Q: Which surface of the endolytic peptidoglycan transglycosylase RlpA does this 94-residue minibinder cover?

Target: MTKTLTTAALLMTLLPIAFESQARPNPGHTQKGMASYYHDSLHGQKTASGQRYSKNRLSAAHKTLPLGTQIRVTDTLTGNSIVVRVNDRGPFVKGRIVDLSREAASELGMIKRGVTSVKLEVLSLPPRHDS

Starting binder: DNWVLFRFLNSIGTAMHIKDDKLIKEVVEDFLREMIKQAEASDDEEDKKLAKALKELLKKRGSFKPRELIKELIKILKKYGQTEYVKILEDILQ

Modelled complex:
């Protein structure tokens, strides 16, 4: 009598998750790319951190930085800067490195442009935790 | 999870804002593929029907201009009770 152990094993795509969870750069690390910001209709939706997105708070999405990371984002066209905390994942668009909350994008002065070239600098990391 | 789909919806919104038609179609396709993946993983039979409808739209995507593709997506999502995504997409089309 041969039994095949068939469990309803849900295999999520492990490779991308494990690959992204390894990014923990030191303070002072920089990245250049394009920034965009949340569409207003996303207000109140859950983020990857479990917090809800608020258009009225200073926050950011980043693909790989630890949730809780504090970053400085500088618009390379104007030289304006804003400091925000990462509480979400994404964006998943080539060349885009950060999505800003509406409030952060407004303070940076990029609302009308929708997308702008930025330099991102890591200021501080959250305490080290396994998720 | 749902945060991934909201991130793709936001990418649709930003592509529409800057009027990048090629990008709009690319990110709508990304949303479709992720939603199909989640719907197929569900035990709910209505979600499996949703996945089939989304697969048909994905096959026909070349037949639509970007805004038309979004409108067709909205029709499917309405049929299957996906009201939260419908609300966001309708706001994006404004």
């Amino acid at each position: 009598m041969t039994k095949t152990l068939t469990t309803a094993a849900l295999l999520m795509t492990l490779l991308p998750i494990a690959f992204e969870s390894q990014a923990r750069p030191n303070p002072g690390h920089t990245q250049k790319g394009m920034a965009s910001y949340y569409h207003d209709s996303l207000h109140g939706q859950k983020t990857a951190s479990g917090q809800r997105y608020s258009k009225n708070r200073l926050s950011a999405a980043h693909k790989t930085l630890p949730l809780g990371t504090q970053i400085r984002v500088t618009d390379t066209l104007t030289g304006n800067s804003i400091v925000v905390r990462v509480n979400d994942r994404g964006p998943f668009v080539k060349g885009r490195i950060v999505d800003l909350s509406r409030e952060a994008a407004s303070e940076l002065g990029m609302i009308k442009r929708g997308v702008t070239s930025v330099k991102l600098e890591v200021l501080s990391l959250p305490p080290r935790h396994d998720s | 999870d749902n945060w991934v789909l909201f991130r793709f919806l936001n990418s649709i919104g930003t592509a529409m804002h800057i009027k990048d038609d090629k990008l709009i179609k690319e990110v709508v396709e990304d949303f479709l593929r992720e939603m199909i993946k989640q719907a197929e993983a569900s035990d709910d039979e209505e979600d499996k029907k949703l996945a089939k409808a989304l697969k048909e739209l994905l096959k026909k995507r070349g037949s639509f201009k970007p805004r038309e593709l979004i409108k067709e997506l909205i029709k499917i999502l309405k049929k299957y009770g996906q009201t939260e995504y419908v609300k966001i997409l309708e706001d994006i089309l404004q």

A: It covers a patch of strands, loops and a short helix, where the target's Tyr38, Leu42 and Phe92 mix with the charged Asp88, Arg96 and Asp99. The binder's first helix makes most of the contacts, supported by its second and fifth. All structures and outcomes here are computed, with no affinity measured. Each mutant is compared with the parent, the best design so far.

Q: What happens with Phe6→His, Thr14→Lys, His17→Met and Glu84→Leu?

A: In the first helix, Phe6 lies against target Leu42 and Gln45, Thr14 meets target Ser36 and Arg96, and His17 hydrogen-bonds to the target's Ile111 backbone. Glu84, in the fifth, bonds to target Gln45. Predicted binding is greatly reduced, and no reliable pose remains to show which substitution is responsible.

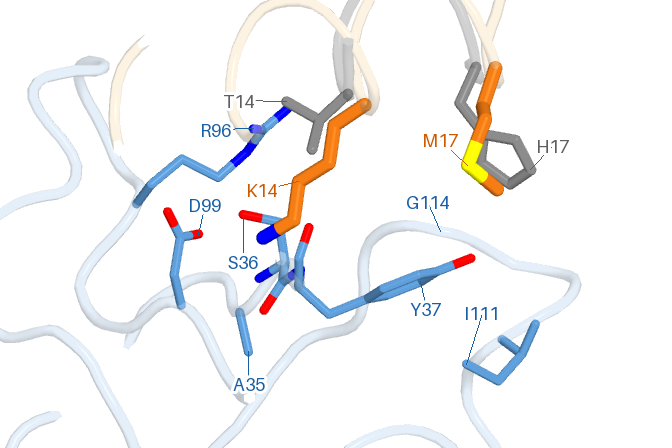
Thr14→Lys and His17→Met are overlaid on the parent's pose near target Ser36, Arg96 and Ile111, with old side chains gray, new ones orange and target residues blue. Throughout, dashed lines are the polar contacts of just the one model drawn; some don't hold up in repeat predictions, and the text doesn't count them.

Q: And Phe8→Asp?

A: Phe8, in the first helix, rests on target Phe92. Predicted affinity decreases. Aspartate hardly reaches that ring, so lost hydrophobic contact is the likely cause.

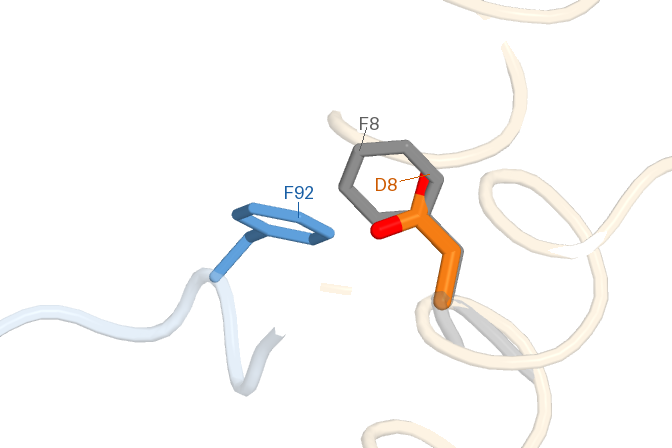
Phe8→Asp is shown beside target Phe92.

Q: What about Trp3→Lys, Thr14→Asp, Ile88→Asp and Ile92→Thr?

A: Trp3 covers target Thr47, Ala48, Arg89 and Phe92, and Thr14 bonds to target Arg96. The fifth-helix isoleucines together cover target His39, Ser41, Leu42 and Gln45. The set is predicted to be strongly deleterious. The binder's placement becomes uncertain, plausibly because three hydrophobic side chains turn polar at once.

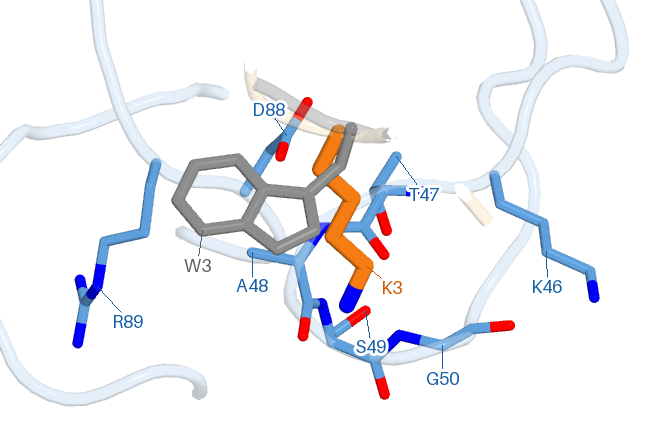
Trp3→Lys is overlaid near target Thr47, Ala48 and Arg89.

Q: How do Phe6→Tyr, Arg7→Ala, Phe8→Leu and Asp30→Met fare?

A: Arg7 forms salt bridges with target Asp88 and Asp99, while the phenylalanines flanking it meet target Leu42 and Phe92. Asp30, in the second helix, grazes that same Phe92. Predicted affinity decreases sharply, with no dependable pose. Alanine may leave a gap where arginine reached in, though its effect is not isolated.

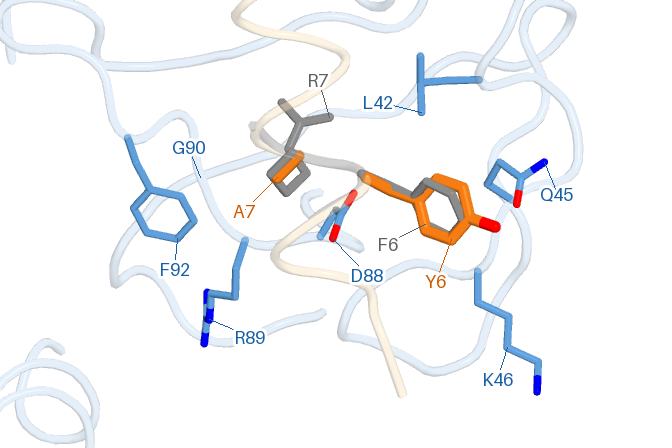
Arg7→Ala and Phe6→Tyr are overlaid near target Leu42, Asp88 and Phe92.

Q: And Arg7→Lys with Asp30→Tyr?

A: Besides its salt bridges, Arg7 lies against target Tyr38, Arg89 and Phe92; Asp30 only brushes the last. The pair is expected to hurt badly, and no clear pose emerges. Keeping the charge is not enough here: lysine may fit poorly, or tyrosine may crowd the edge.

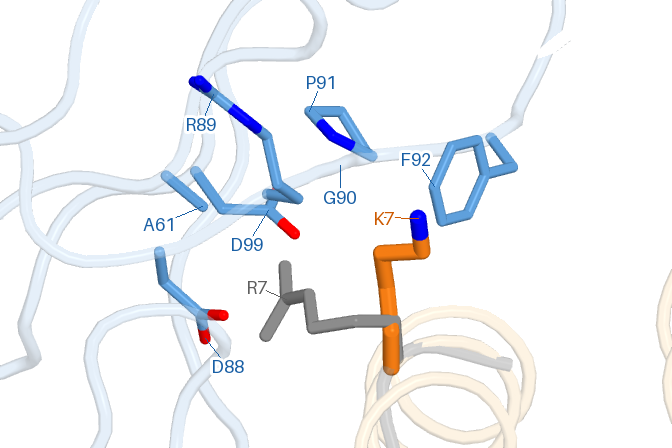
Arg7→Lys is overlaid near target Asp88, Phe92 and Asp99.

Q: What of Phe6→Asp, Leu23→Ala, Asp30→Ala and Ile92→Thr?

A: Phe6 touches target Leu42 and Gln45, second-helix Leu23 touches target Val93, Asp30 skims target Phe92, and Ile92 meets target His39. Predicted binding is severely reduced. The pose is unresolved, but removing so much nonpolar surface is a plausible cause.

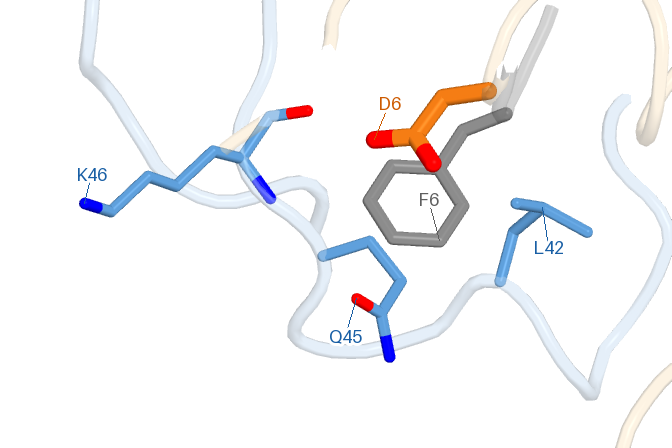
Phe6→Asp is overlaid near target Leu42, Gln45 and Lys46.

Q: What does His17→Arg do?

A: His17 bonds to the backbone of target Ile111. Predicted binding is greatly improved, and this mutant becomes the parent. Arginine lies against target Tyr37 and hydrogen-bonds to the target backbone at Tyr37 and Tyr38. Its length and multiple donors probably reach backbone oxygens that histidine cannot.

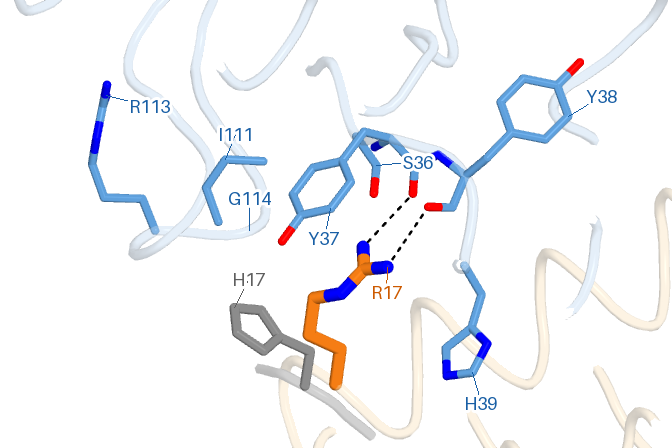
His17→Arg is shown with target Tyr37, Tyr38 and Ile111.

Q: And Ser11→Asp?

A: Ser11, midway along the first helix, lightly contacts target Phe92 and Val93. Predicted affinity decreases steeply. Aspartate presses against that valine but sits near target Asp99, suggesting charge repulsion. The binder shifts, and its Arg7 loses contact with target Tyr38.

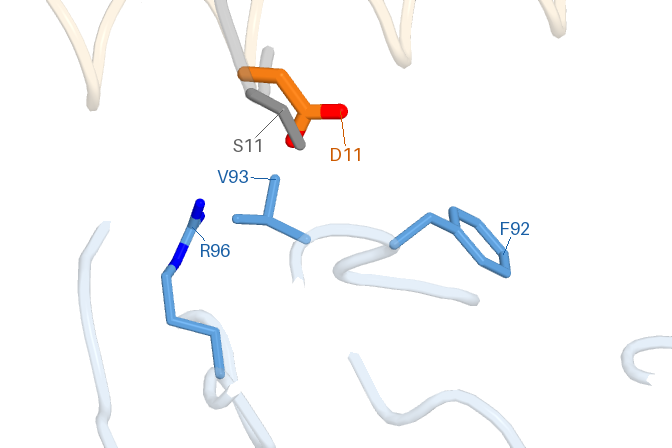
Ser11→Asp is shown with target Phe92, Val93 and Arg96.

Q: What about Ser63→Lys?

A: Ser63, in the third helix, has no lasting target contact. The substitution is predicted to be neutral, presumably because lysine also stays clear. The parent keeps serine.

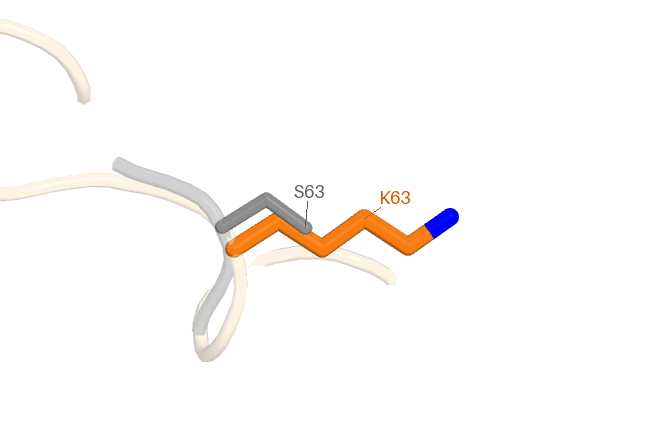
Ser63→Lys is shown with no target residue nearby.

Q: How about Asn10→Glu with Glu34→Trp?

A: Asn10 nestles against target Tyr38 and Leu42, hydrogen-bonding to the target's His39 backbone and Asp99. Glu34, in the second helix, is off the interface. The pair is predicted to be highly deleterious, leaving no trustworthy pose. A longer, negative side chain beside that aspartate is the likelier problem, though tryptophan may contribute.

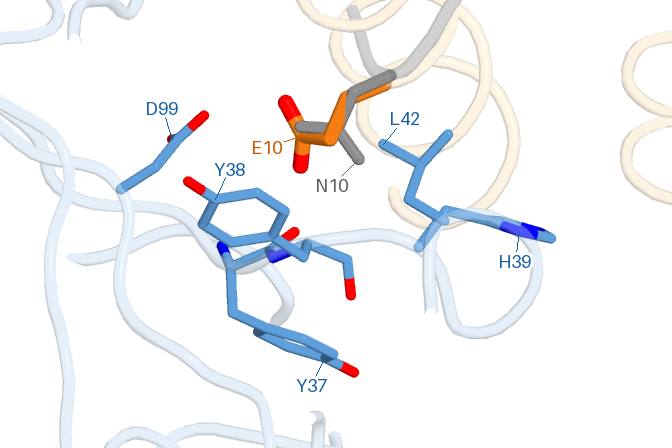
Asn10→Glu is shown with target Tyr38, His39 and Asp99.

Q: And Asp30→Tyr, Asp47→Trp, Gly81→Gln and Ile92→Asn?

A: Ile92 rests on target His39 and Asp30 grazes target Phe92; third-helix Asp47 and loop residue Gly81 make no consistent contact. Predicted binding is greatly reduced, with placement uncertain. Both Tyr30 and a polar residue 92 appear in earlier losses, but neither is tried alone.

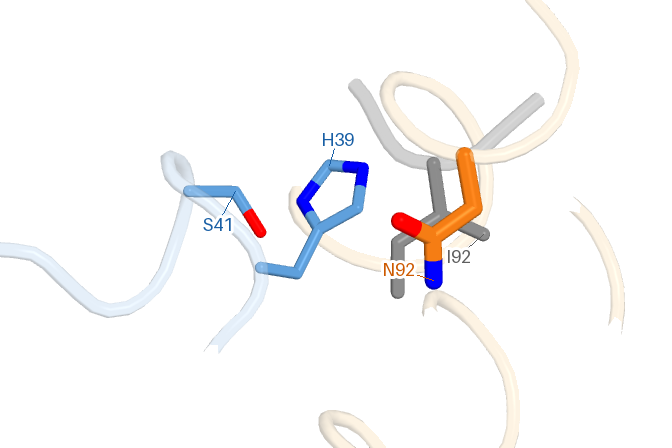
Ile92→Asn is shown with target His39 and Ser41.

Q: What comes of Asp1→Ser, Arg7→Gln, Arg17→His and Lys49→Glu?

A: Asp1 pairs with target Lys46, Arg7 with the two target aspartates, and Arg17 with the target backbone; third-helix Lys49 has no partner. Predicted affinity decreases. Gln7 still hydrogen-bonds to target Tyr38 and Asp88, but Ser1 and His17 scarcely engage. Undoing the earlier gain at 17 probably explains some of the loss.

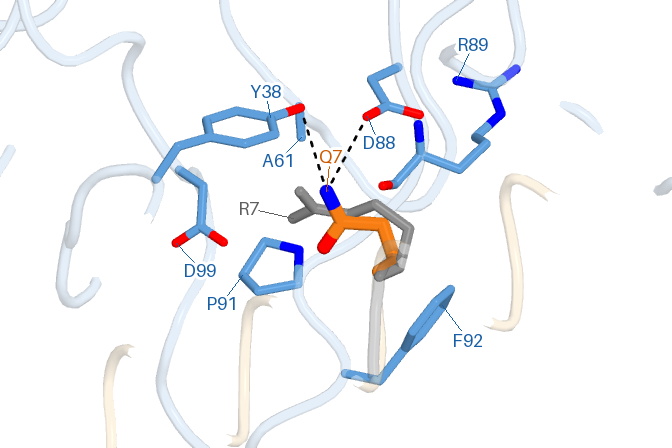
Arg7→Gln is shown with target Tyr38, Asp88 and Phe92.

Q: And Asp1→Gln with Phe6→Gln?

A: Asp1, at the binder's tip, forms a salt bridge with target Lys46, and Phe6 covers target Leu42 and Gln45. This is expected to hurt greatly, and no pose is convincing. Every mutant replacing Phe6 fares badly, suggesting that its ring matters, although other substitutions always accompany it.

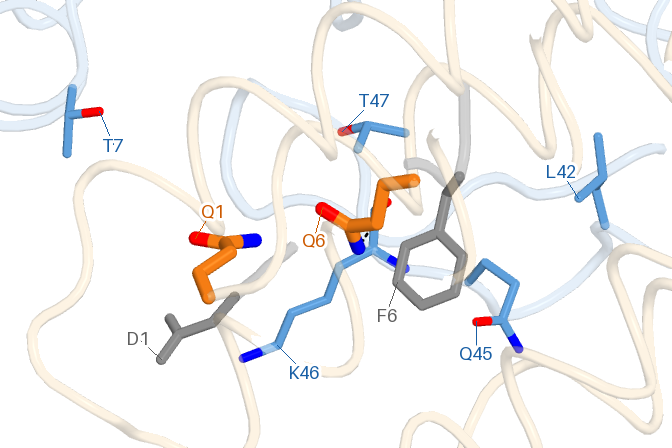
Phe6→Gln and Asp1→Gln are shown with target Leu42, Gln45 and Lys46.

Q: What about Arg17→Ser with Ala41→Gly?

A: Arg17 holds the target backbone at Tyr37 and Tyr38, while second-helix Ala41 lies outside the interface. Predicted binding is sharply reduced, without a settled pose. Serine is probably too short for those bonds, and glycine may also loosen its helix.

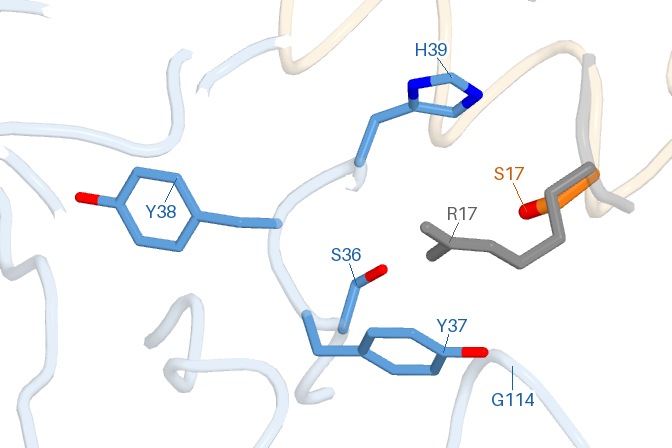
Arg17→Ser is overlaid near target Tyr37 and Tyr38.

Q: And Glu46→Asp?

A: Glu46, in the third helix, has no stable target partner. Predicted binding is unchanged, and the parent stands. Aspartate keeps the charge and likewise finds no partner.

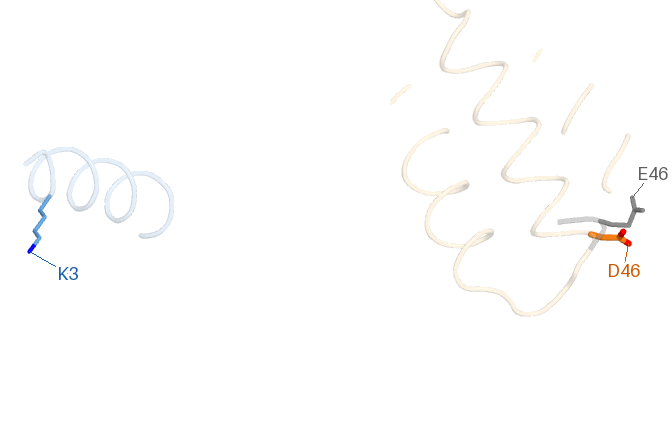
Glu46→Asp is shown with target Lys3.

Q: How do Leu23→Ala and Lys37→Arg fare?

A: Both sit in the second helix, where Leu23 touches target Val93 and Lys37 makes no regular contact. The pair is predicted to be neutral and is not kept. Alanine nearly loses the valine, but the binder shifts and its Ser11 bonds to the target's Phe92 backbone, perhaps compensating.

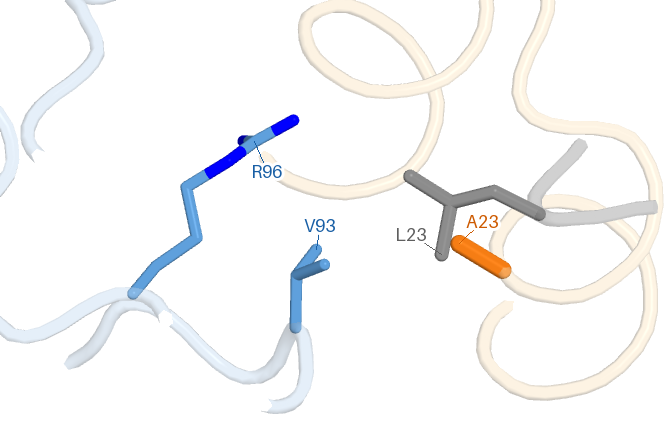
Leu23→Ala is shown with target Val93 and Arg96.

Q: What about Ser11→Asp with Leu23→Glu?

A: Ser11 brushes target Phe92 and Val93, and Leu23 leans on the same valine. Predicted affinity increases, making this the parent. Both new residues touch target Val93; Glu23 adds a salt bridge to target Arg96, and Asp11 bonds to the target's Phe92 backbone, though still near target Asp99. Since Asp11 alone is unfavorable, Glu23 appears to rescue it, possibly through that salt bridge.

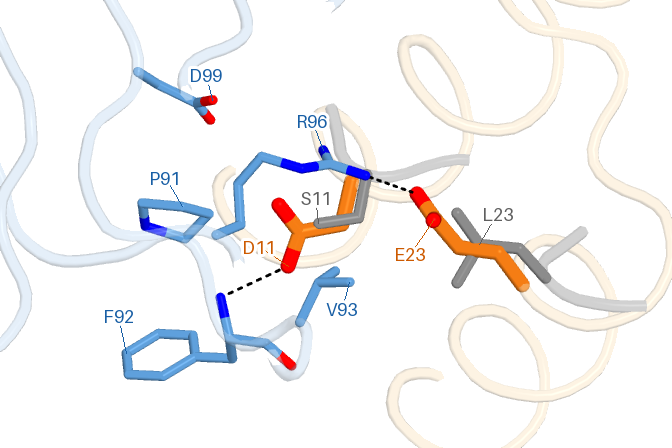
Ser11→Asp and Leu23→Glu are shown with target Phe92, Val93, Arg96 and Asp99.

Q: And Gly81→Glu?

A: In this parent, the loop glycine skims target Thr2 and Lys3. Predicted binding is unchanged, so glycine stays. Glutamate makes no lasting contact, and the shifted binder lets go of target Leu5 and Leu10, suggesting that this end of the target contributes little.

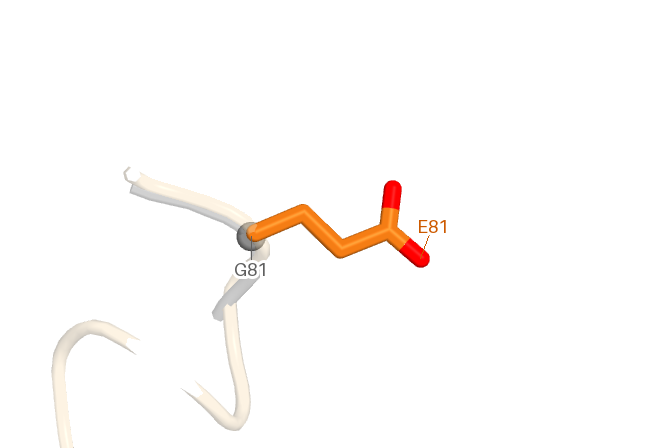
Gly81→Glu is shown with no target residue nearby.

Q: What happens with Arg7→Met, Phe8→Leu, Gly13→Ala and Lys37→Arg?

A: Arg7 bridges target Asp88 and Asp99, Phe8 rests on target Phe92, Gly13 grazes target His39, and Lys37 now touches target Thr13. The set is predicted to be beneficial and is carried forward. In a shifted pose, Met7 fits against target Tyr38, Gly90, Pro91 and Phe92, Leu8 retains target Phe92, Ala13 meets target His39, and Arg37 has no regular partner. Arg7's salt bridges are thus dispensable here. Nonpolar packing and a steadier helix may outweigh them, but no single substitution can take the credit.

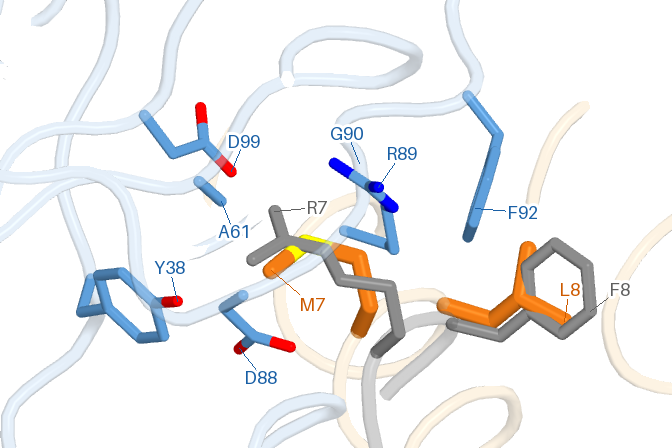
Arg7→Met and Phe8→Leu are shown with target Tyr38, Gly90 and Phe92.

Q: Which design is best overall?

A: That mutant, whose predicted binding is greatly improved over the start. It carries Arg7→Met, Phe8→Leu, Ser11→Asp, Gly13→Ala, His17→Arg, Leu23→Glu and Lys37→Arg.

Final binder: DNWVLFMLLNDIATAMRIKDDKEIKEVVEDFLREMIRQAEASDDEEDKKLAKALKELLKKRGSFKPRELIKELIKILKKYGQTEYVKILEDILQ

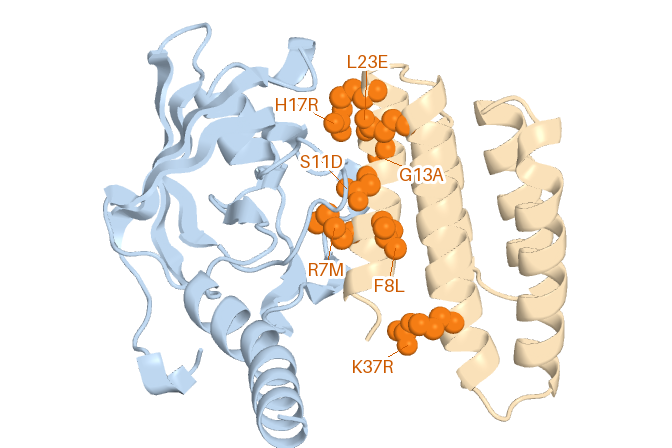
The final complex shows the target in pale blue and the binder in pale orange, with side chains that differ from the start as orange spheres.

Q: So what does this target want from a binder?

A: The predictions most clearly favor arginine at binder position 17, reaching the target backbone at Tyr37. Along the same helix, they favor hydrophobic side chains at 3, 6 and 8, and Asn10 bonding to target His39 and Asp99. Position 7 accommodates arginine or, alongside Leu8 and Ala13, methionine against target Tyr38 and Phe92. The preferred design also pairs Glu23 with target Arg96 and keeps Thr14, Ile88 and Ile92.

The predictions disfavor aspartate at 8, and at 11 without Glu23. Less certainly, because the substitutions come in groups, they disfavor short side chains at 7 or 17, glutamate at 10, and polar replacements at 3, 6, 88 or 92.